The binder covers a largely helical surface of its target, an endoribonuclease YicC-like C-terminal domain-containing protein. Nonpolar side chains make up much of this surface, with acidic and basic residues among and around them. The binder, a 73-residue minibinder, lays two helices across it.

Target sequence: MRRAEGQAMERDLLERVRVIRGLVGEIERRAPEVVSRAAERLRARVEELSKDVEYNRMRLEMELALLADRADVTEECVRLNSHCEQFERICAGREPGGRRLNFVVQEMHREANTIGSKSQDLEIGEHVLSLKEEIERIREQVQNVE

Starting binder sequence: GGGLSEEERERLERRIARNKRIAAALEARIKEYQRALKSGPAPDVAKTYRRQMAVLQKVLPVAWELIQLLAMR

Predicted starting complex, target first:
């Protein structure tokens, strides 16, 4: 009975991690497209500056700064996938693990929060909400492991 | 035509300097991805790094075009 419950919980946790990996994949696919389209729009506006309005130039500077700073969620996605792999290794029993699972889940949540903070894209925002929900489900189950 | 006041010129120089720092940061990020790719990461990580590096390489020329427009004043 206890072994069956532990195996069922492990399968549930690993399924949650599989869902998380899928959501990260969707963010990885979408994020470069969002930035590439914004860069194309920005370049077209720079080329159209025959109107030479100072306010438009300041707006272009702000858009450039946002692209340079906020568009890059790549490292968060790479780290989140790495956290998923670490979680899977601990669940496979290759390392002692209960407290470490809680830490890994906290790091997953941190990366999800950063992705949400950086991105203004609605589709990515929806994926981040789903990501946070799955991470919280894992956190609740890990907390019940004593 | 029309001269810029010394205050206007100084503000413009600060804007140019700020945008040059942004361009330098973009270039530094591209170099970081290049170094990361040379270290031989897993294929899926390498693919992700290449996609993001290509995007930054599209943004960098726009930063220089904007700097040139500011400098023409």
């Amino acid at each position: 009975m206890r072994r069956a419950e532990g195996q069922a919980m492990e399968r549930d946790l690993l399924e949650r991690v599989r869902v998380i990996r899928g959501l990260v994949g969707e963010i990885e696919r979408r994020a470069p497209e969002v930035v590439s389209r914004a860069a194309e729009r920005l370049r077209a506006r720079v080329e159209e500056l025959s109107k030479d309005v100072e306010y438009n130039r300041m707006r272009l500077e702000m858009e450039l700064a946002l692209l340079a700073d906020r568009a890059d969620v790549t490292e968060e996605c790479v780290r989140l996938n790495s956290h998923c792999e670490q979680f899977e290794r601990i669940c496979a029993g290759r390392e002692p693990g209960g407290r470490r699972l809680n830490f890994v889940v906290q790091e997953m949540h941190r990366e999800a929060n950063t992705i949400g903070s950086k991105s203004q894209d609605l589709e990515i925002g929806e994926h981040v909400l789903s990501l946070k929900e799955e991470i919280e489900r894992i956190r609740e189950q890990v907390q019940n492991v004593e | 035509g029309g001269g810029l006041s010394e205050e206007e010129r100084e503000r413009l120089e600060r804007r140019i300097a700020r945008n040059k720092r942004i361009a330098a940061a973009l270039e530094a990020r591209i170099k970081e991805y290049q170094r990361a790719l040379k270290s031989g990461p897993a294929p899926d990580v390498a693919k992700t790094y290449r996609r993001q590096m290509a995007v930054l390489q599209k943004v960098l020329p726009v930063a220089w075009e904007l700097i040139q427009l500011l400098a023409m004043r």

All structures and binding effects described here are computed, not measured. Each mutant is compared with the parent sequence, the best design up to that point.

## K58A

K58, on the binder's second helix, hydrogen-bonds to target S36. The K58A mutant has lower predicted affinity than the parent sequence and cannot be placed reliably on the target. Alanine can neither reach as far nor donate a side-chain hydrogen bond, which may account for the loss.

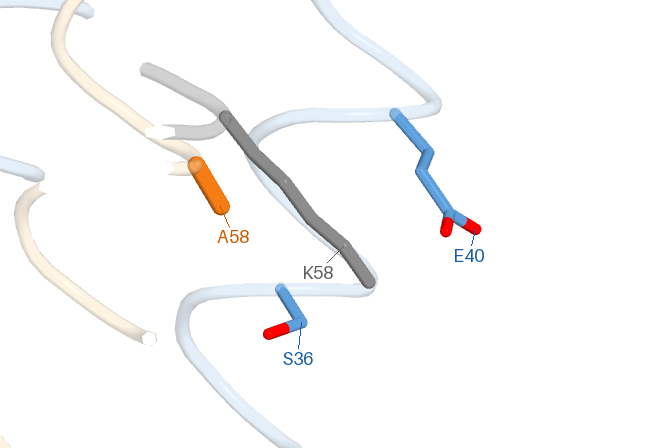
K58A beside target S36 and E40, with the old side chain in gray, the new one in orange and target residues in blue. Only one of the repeated predictions is pictured each time, with dashes for its possible hydrogen bonds; only those that persist from model to model count as bonds in the text.

## R18E and N19F

On the binder's first helix, R18 only grazes target E61, while N19 rests against it. Together, R18E and N19F reduce predicted binding, and the mutant's position is uncertain. A new negative charge and a bulky ring could each be unwelcome beside a glutamate, but their effects cannot be separated.

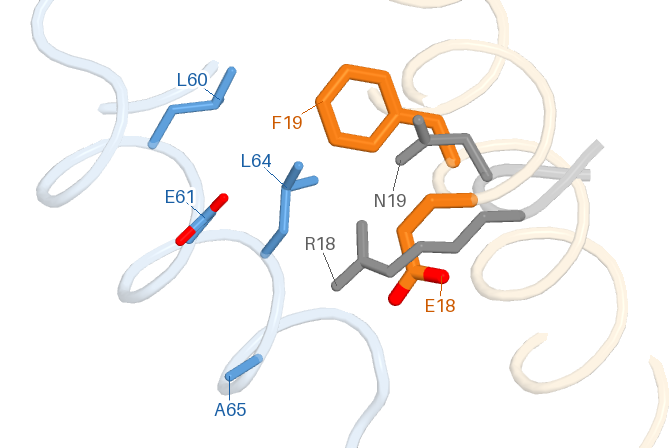
R18E and N19F near target L60, E61, L64 and A65.

## L26W

Binder L26 lies against target A68 and is changed to tryptophan. This seems to hurt binding in the model, which finds no dependable arrangement for the complex. A target alanine lets the helices approach closely, probably leaving too little room for an indole ring.

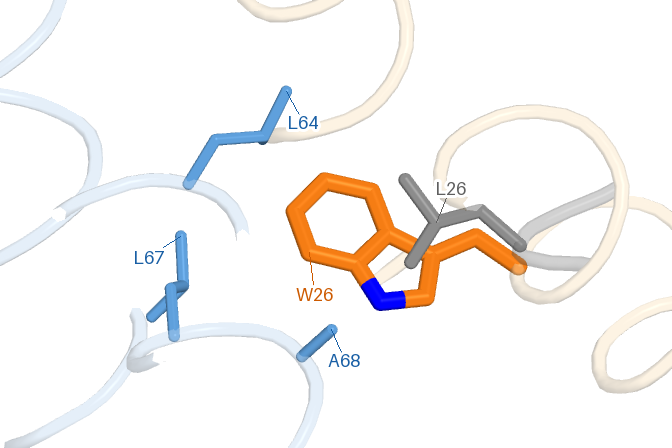
L26W with target L64, L67 and A68.

## Q52M and L69F

Two changes are made on the second helix. Q52, which contacts target D72 and T74 and hydrogen-bonds to the latter, becomes methionine; L69, which touches target V46 and L49, becomes phenylalanine. Modelled binding rises, and both changes enter the parent sequence.

M52 keeps D72 and reaches target A31, P32 and V35, while F69 retains L49. Elsewhere, binder N19 gains a hydrogen bond to target E61, but binder K58 loses its bond to S36 and R15 its salt bridge to E54. Better nonpolar packing is a plausible explanation, although neither change can be credited alone.

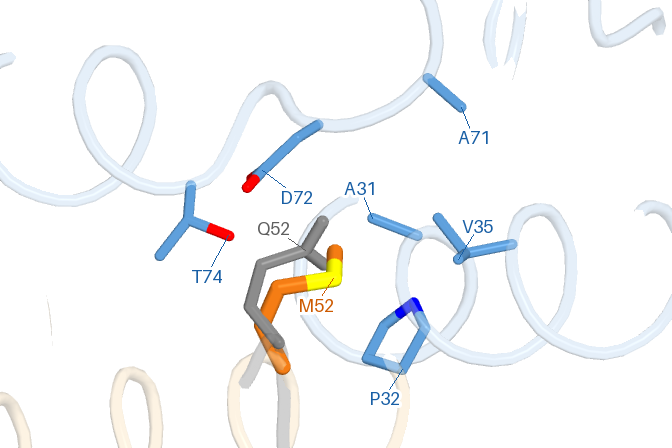
Q52M among target A31, P32, V35, D72 and T74.

## V62R

Binder V62 sits against target L42 and R43. Relative to the parent sequence, V62R is predicted to bind far worse, and no reliable complex emerges. Arginine likely crowds a site suited to a compact nonpolar group and brings a positive charge close to R43.

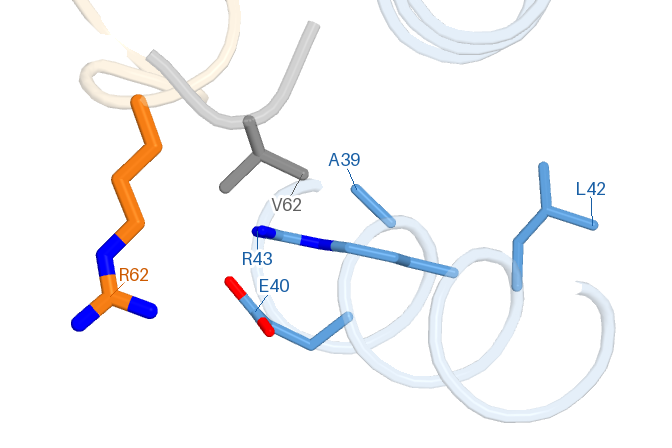
V62R near target A39, E40, L42 and R43.

## M52Y

Binder M52 now contacts target A31, P32, V35 and D72. The M52Y mutant has much lower computed affinity, with no well-defined placement. Glutamine and methionine, both accommodated here, are unbranched and flexible, so the rigid ring may be the obstacle.

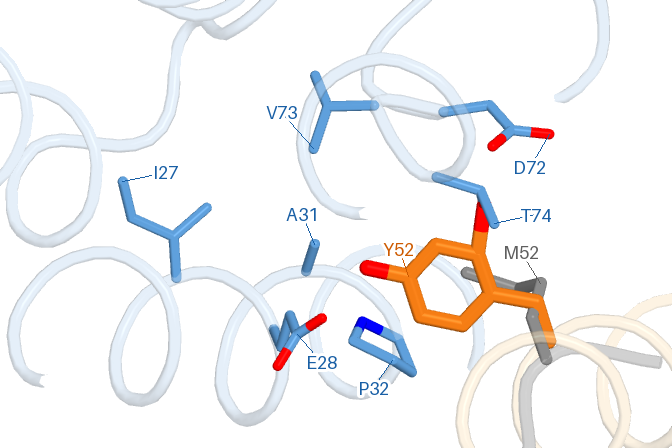
M52Y with target E28, A31, P32, D72 and T74.

## Y33F

Binder Y33 rests on target T74 and hydrogen-bonds to both it and D72. Y33F sharply reduces predicted binding and leaves the binding mode unresolved. Since only the hydroxyl is removed, its hydrogen bonds appear to be an important anchor.

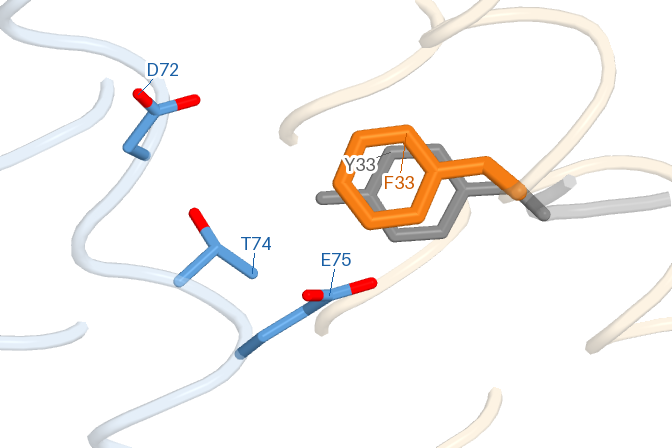
Y33F beside target D72, T74 and E75.

## R15M

Binder R15 forms a salt bridge with target E61 and lies against the like-charged R57. Changing it to methionine appears very damaging to modelled binding, and the mutant cannot be docked with confidence. Losing the salt bridge seems to outweigh any relief from repulsion.

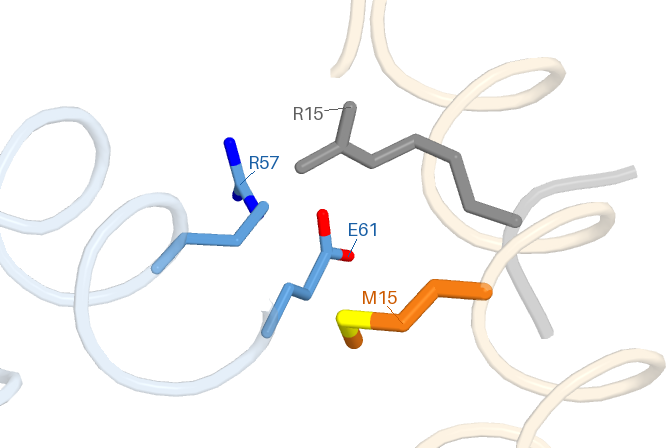
R15M, overlaid on the parent's pose, with target R57 and E61.

## N19D

In this parent sequence, binder N19 hydrogen-bonds to target E61. With N19D, computed binding drops steeply and the complex is poorly defined. Aspartate has nearly the same shape as asparagine, so the likely cause is a negative charge, in place of a hydrogen-bond donor, facing the glutamate.

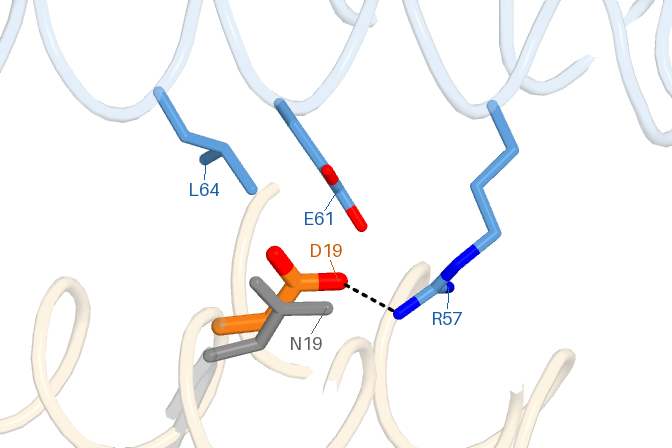
N19D near target R57, E61 and L64.

## R29V

Binder R29 lies along target D72 and forms a salt bridge with it, though target K118 is also close. R29V is expected to bind far worse than the parent sequence and yields no trustworthy pose. Valine lacks both the reach and the charge that presumably hold D72.

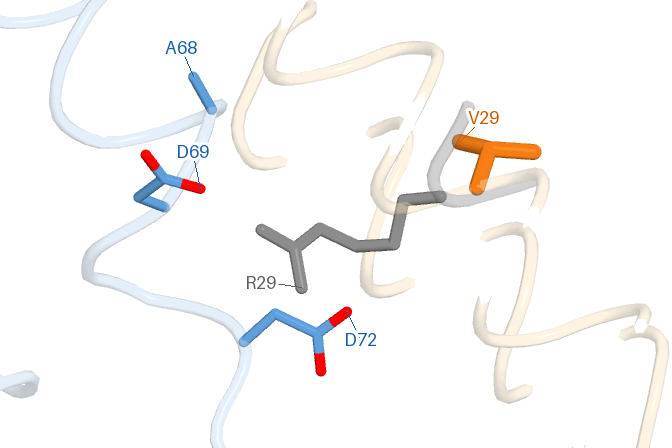
R29V, overlaid on the parent's pose, with target A68, D69 and D72.

## V59Y

Binder V59 contacts target A39 and L67. The predicted affinity of V59Y is much lower, and its orientation on the target is uncertain. The valine probably fills a tight space between helices that cannot take a tyrosine.

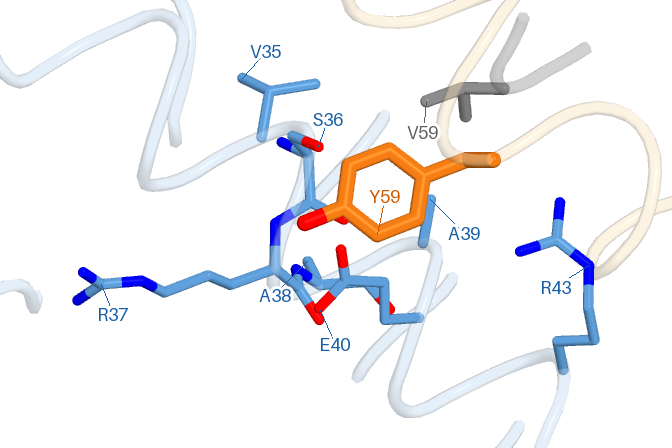
V59Y, overlaid on the parent's pose, near target V35, S36, A39, E40 and R43.

## P61A

Binder P61 lies within the second helix and makes no persistent contact with the target. P61A greatly boosts predicted binding and is carried forward.

A61 makes no lasting contact either, but the interface shifts. Binder K58 recovers its hydrogen bond to target S36 and gains a salt bridge to E40, while binder R15 again pairs with E54 and no longer lies close to R57. Binder N19 loses its bond to target E61, and I22 its contact with target L64. Proline interrupts helical hydrogen bonding, so alanine plausibly gives a more regular helix that presents its side chains better.

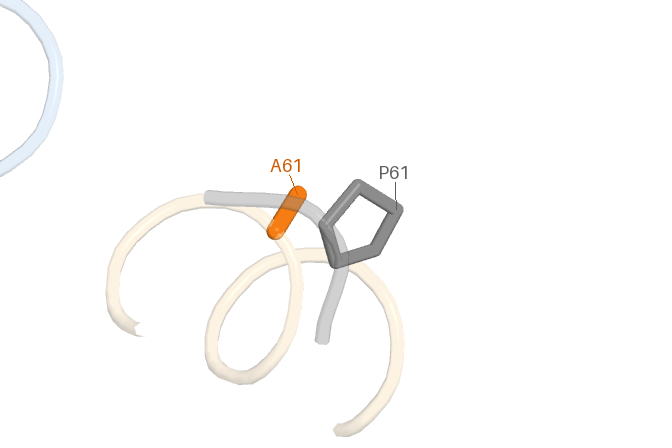
P61A, with no target residue close enough to be drawn.

## M52Y with alanine at 61

M52Y is made again in the new parent sequence, where the methionine touches target A31, P32 and D72. Modelled binding suffers badly, and again no reliable placement is found. The same result in both backgrounds suggests a local misfit of the ring, independent of the proline.

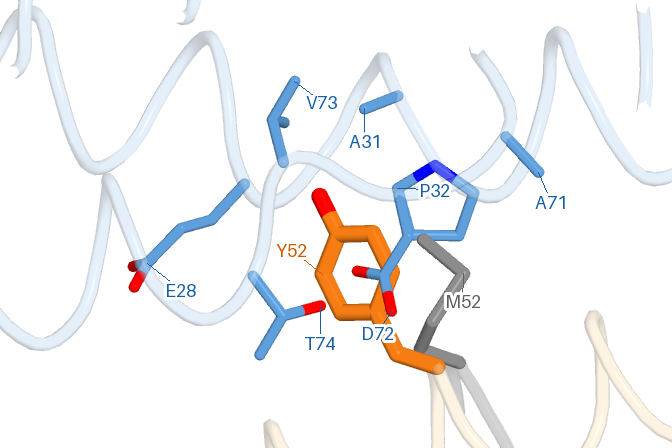
M52Y in the A61 background, with target E28, A31, P32, D72 and T74.

## V55A

Binder V55 meets target P32, V35 and S36. With V55A, computed binding rises, and the change joins the parent sequence.

Alanine keeps the same partners. Binder K58 now also lies against S36 and binder V62 reaches target L64, although binder Y49 loses V78 and binder E32 approaches the like-charged E75. The smaller side chain may let the helix settle closer, and alanine also favors helix formation more than valine does.

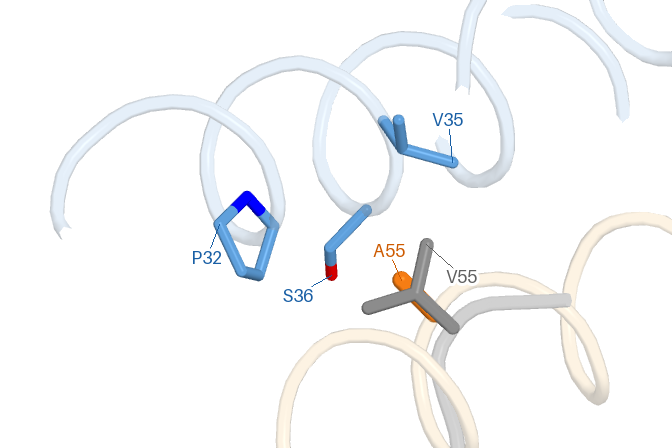
V55A against target P32, V35 and S36.

## R11E

Binder R11, on the first helix, has no consistent target partner. Relative to the parent sequence, R11E is predicted to bind about the same and is not kept. The glutamate also makes no stable contact, suggesting that this position is too peripheral for its charge to matter.

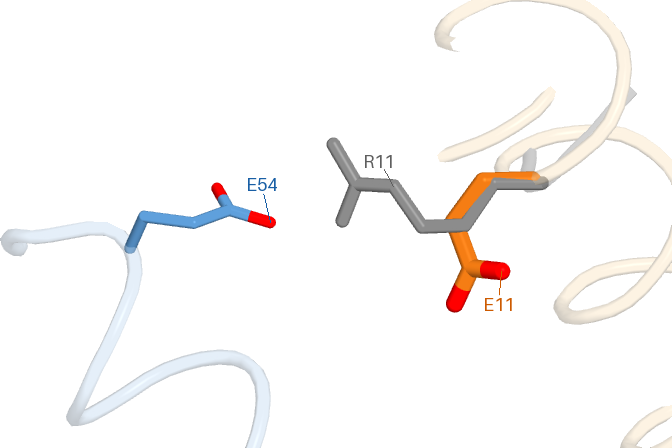
R11E with target E54.

## T48A and W64R

Binder T48 touches target E28, whereas binder W64 has no regular contact with the target. The mutant carrying T48A and W64R has similar predicted affinity, so the parent sequence stands. A48 still touches E28 and R64 remains unengaged. Both positions look tolerant, although opposing effects could cancel.

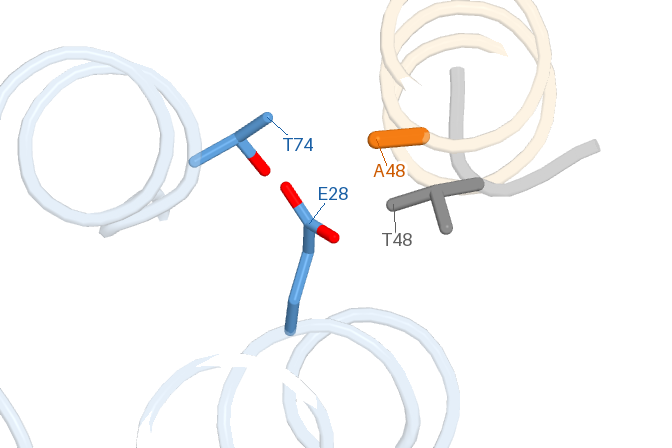
T48A near target E28 and T74.

## E65V and L66Y

Binder E65 rests on target R43, and binder L66 on target L60 and E61. Together, E65V and L66Y reduce predicted binding and are not retained.

V65 instead touches target V46. Y66 keeps the leucine's partners, adds V46 and L49, and hydrogen-bonds to E61. Binder A63 gains target L64 as binder V62 loses it, and binder F69 loses S50. The contacts do not clearly explain the decline, and neither change can be singled out.

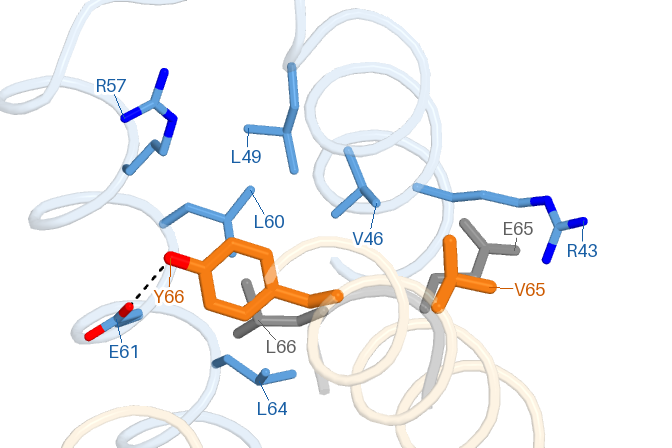
E65V and L66Y with target R43, V46, L49, L60 and E61.

## What the target asks of a binder

The best design carries Q52M, V55A, P61A and L69F. It is predicted to bind far better than the starting design, with a confidently modelled interface.

Final binder sequence: GGGLSEEERERLERRIARNKRIAAALEARIKEYQRALKSGPAPDVAKTYRRMMAALQKVLAVAWELIQFLAMR

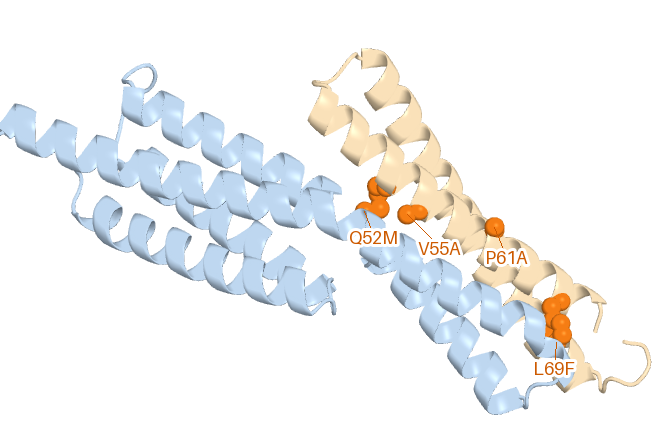
The final complex, with the target in pale blue, the binder in pale orange and side chains that differ from the start as orange spheres.

On the binder's first helix, the predictions favor polar groups matched to the target's acidic residues: arginine at 15 for E54 and E61, arginine at 29 for D72, and tyrosine at 33, with its hydroxyl, for D72 and T74. Position 19 is better neutral than acidic, and leucine suits position 26 opposite target A68.

On the second helix, they favor closely fitting nonpolar side chains: flexible methionine at 52 and small alanine at 55 around target P32 and V35, valine at 59 against L67, and valine at 62 against L42, R43 and L64. Phenylalanine at 69 covers target L49, though it and M52 improve the prediction only as a tested pair. Lysine at 58 supplies polar links to target S36 and E40, and alanine is preferred to proline at 61, probably for the helix's sake.

The predictions argue against large aromatic rings at binder positions 26, 52 and 59, arginine at 62, and stripping the polar groups from positions 15, 29, 33 and 58. Positions 11, 48 and 64 appear more forgiving. Throughout, good fit and a regular helix seem to matter more to predicted binding than added bulk.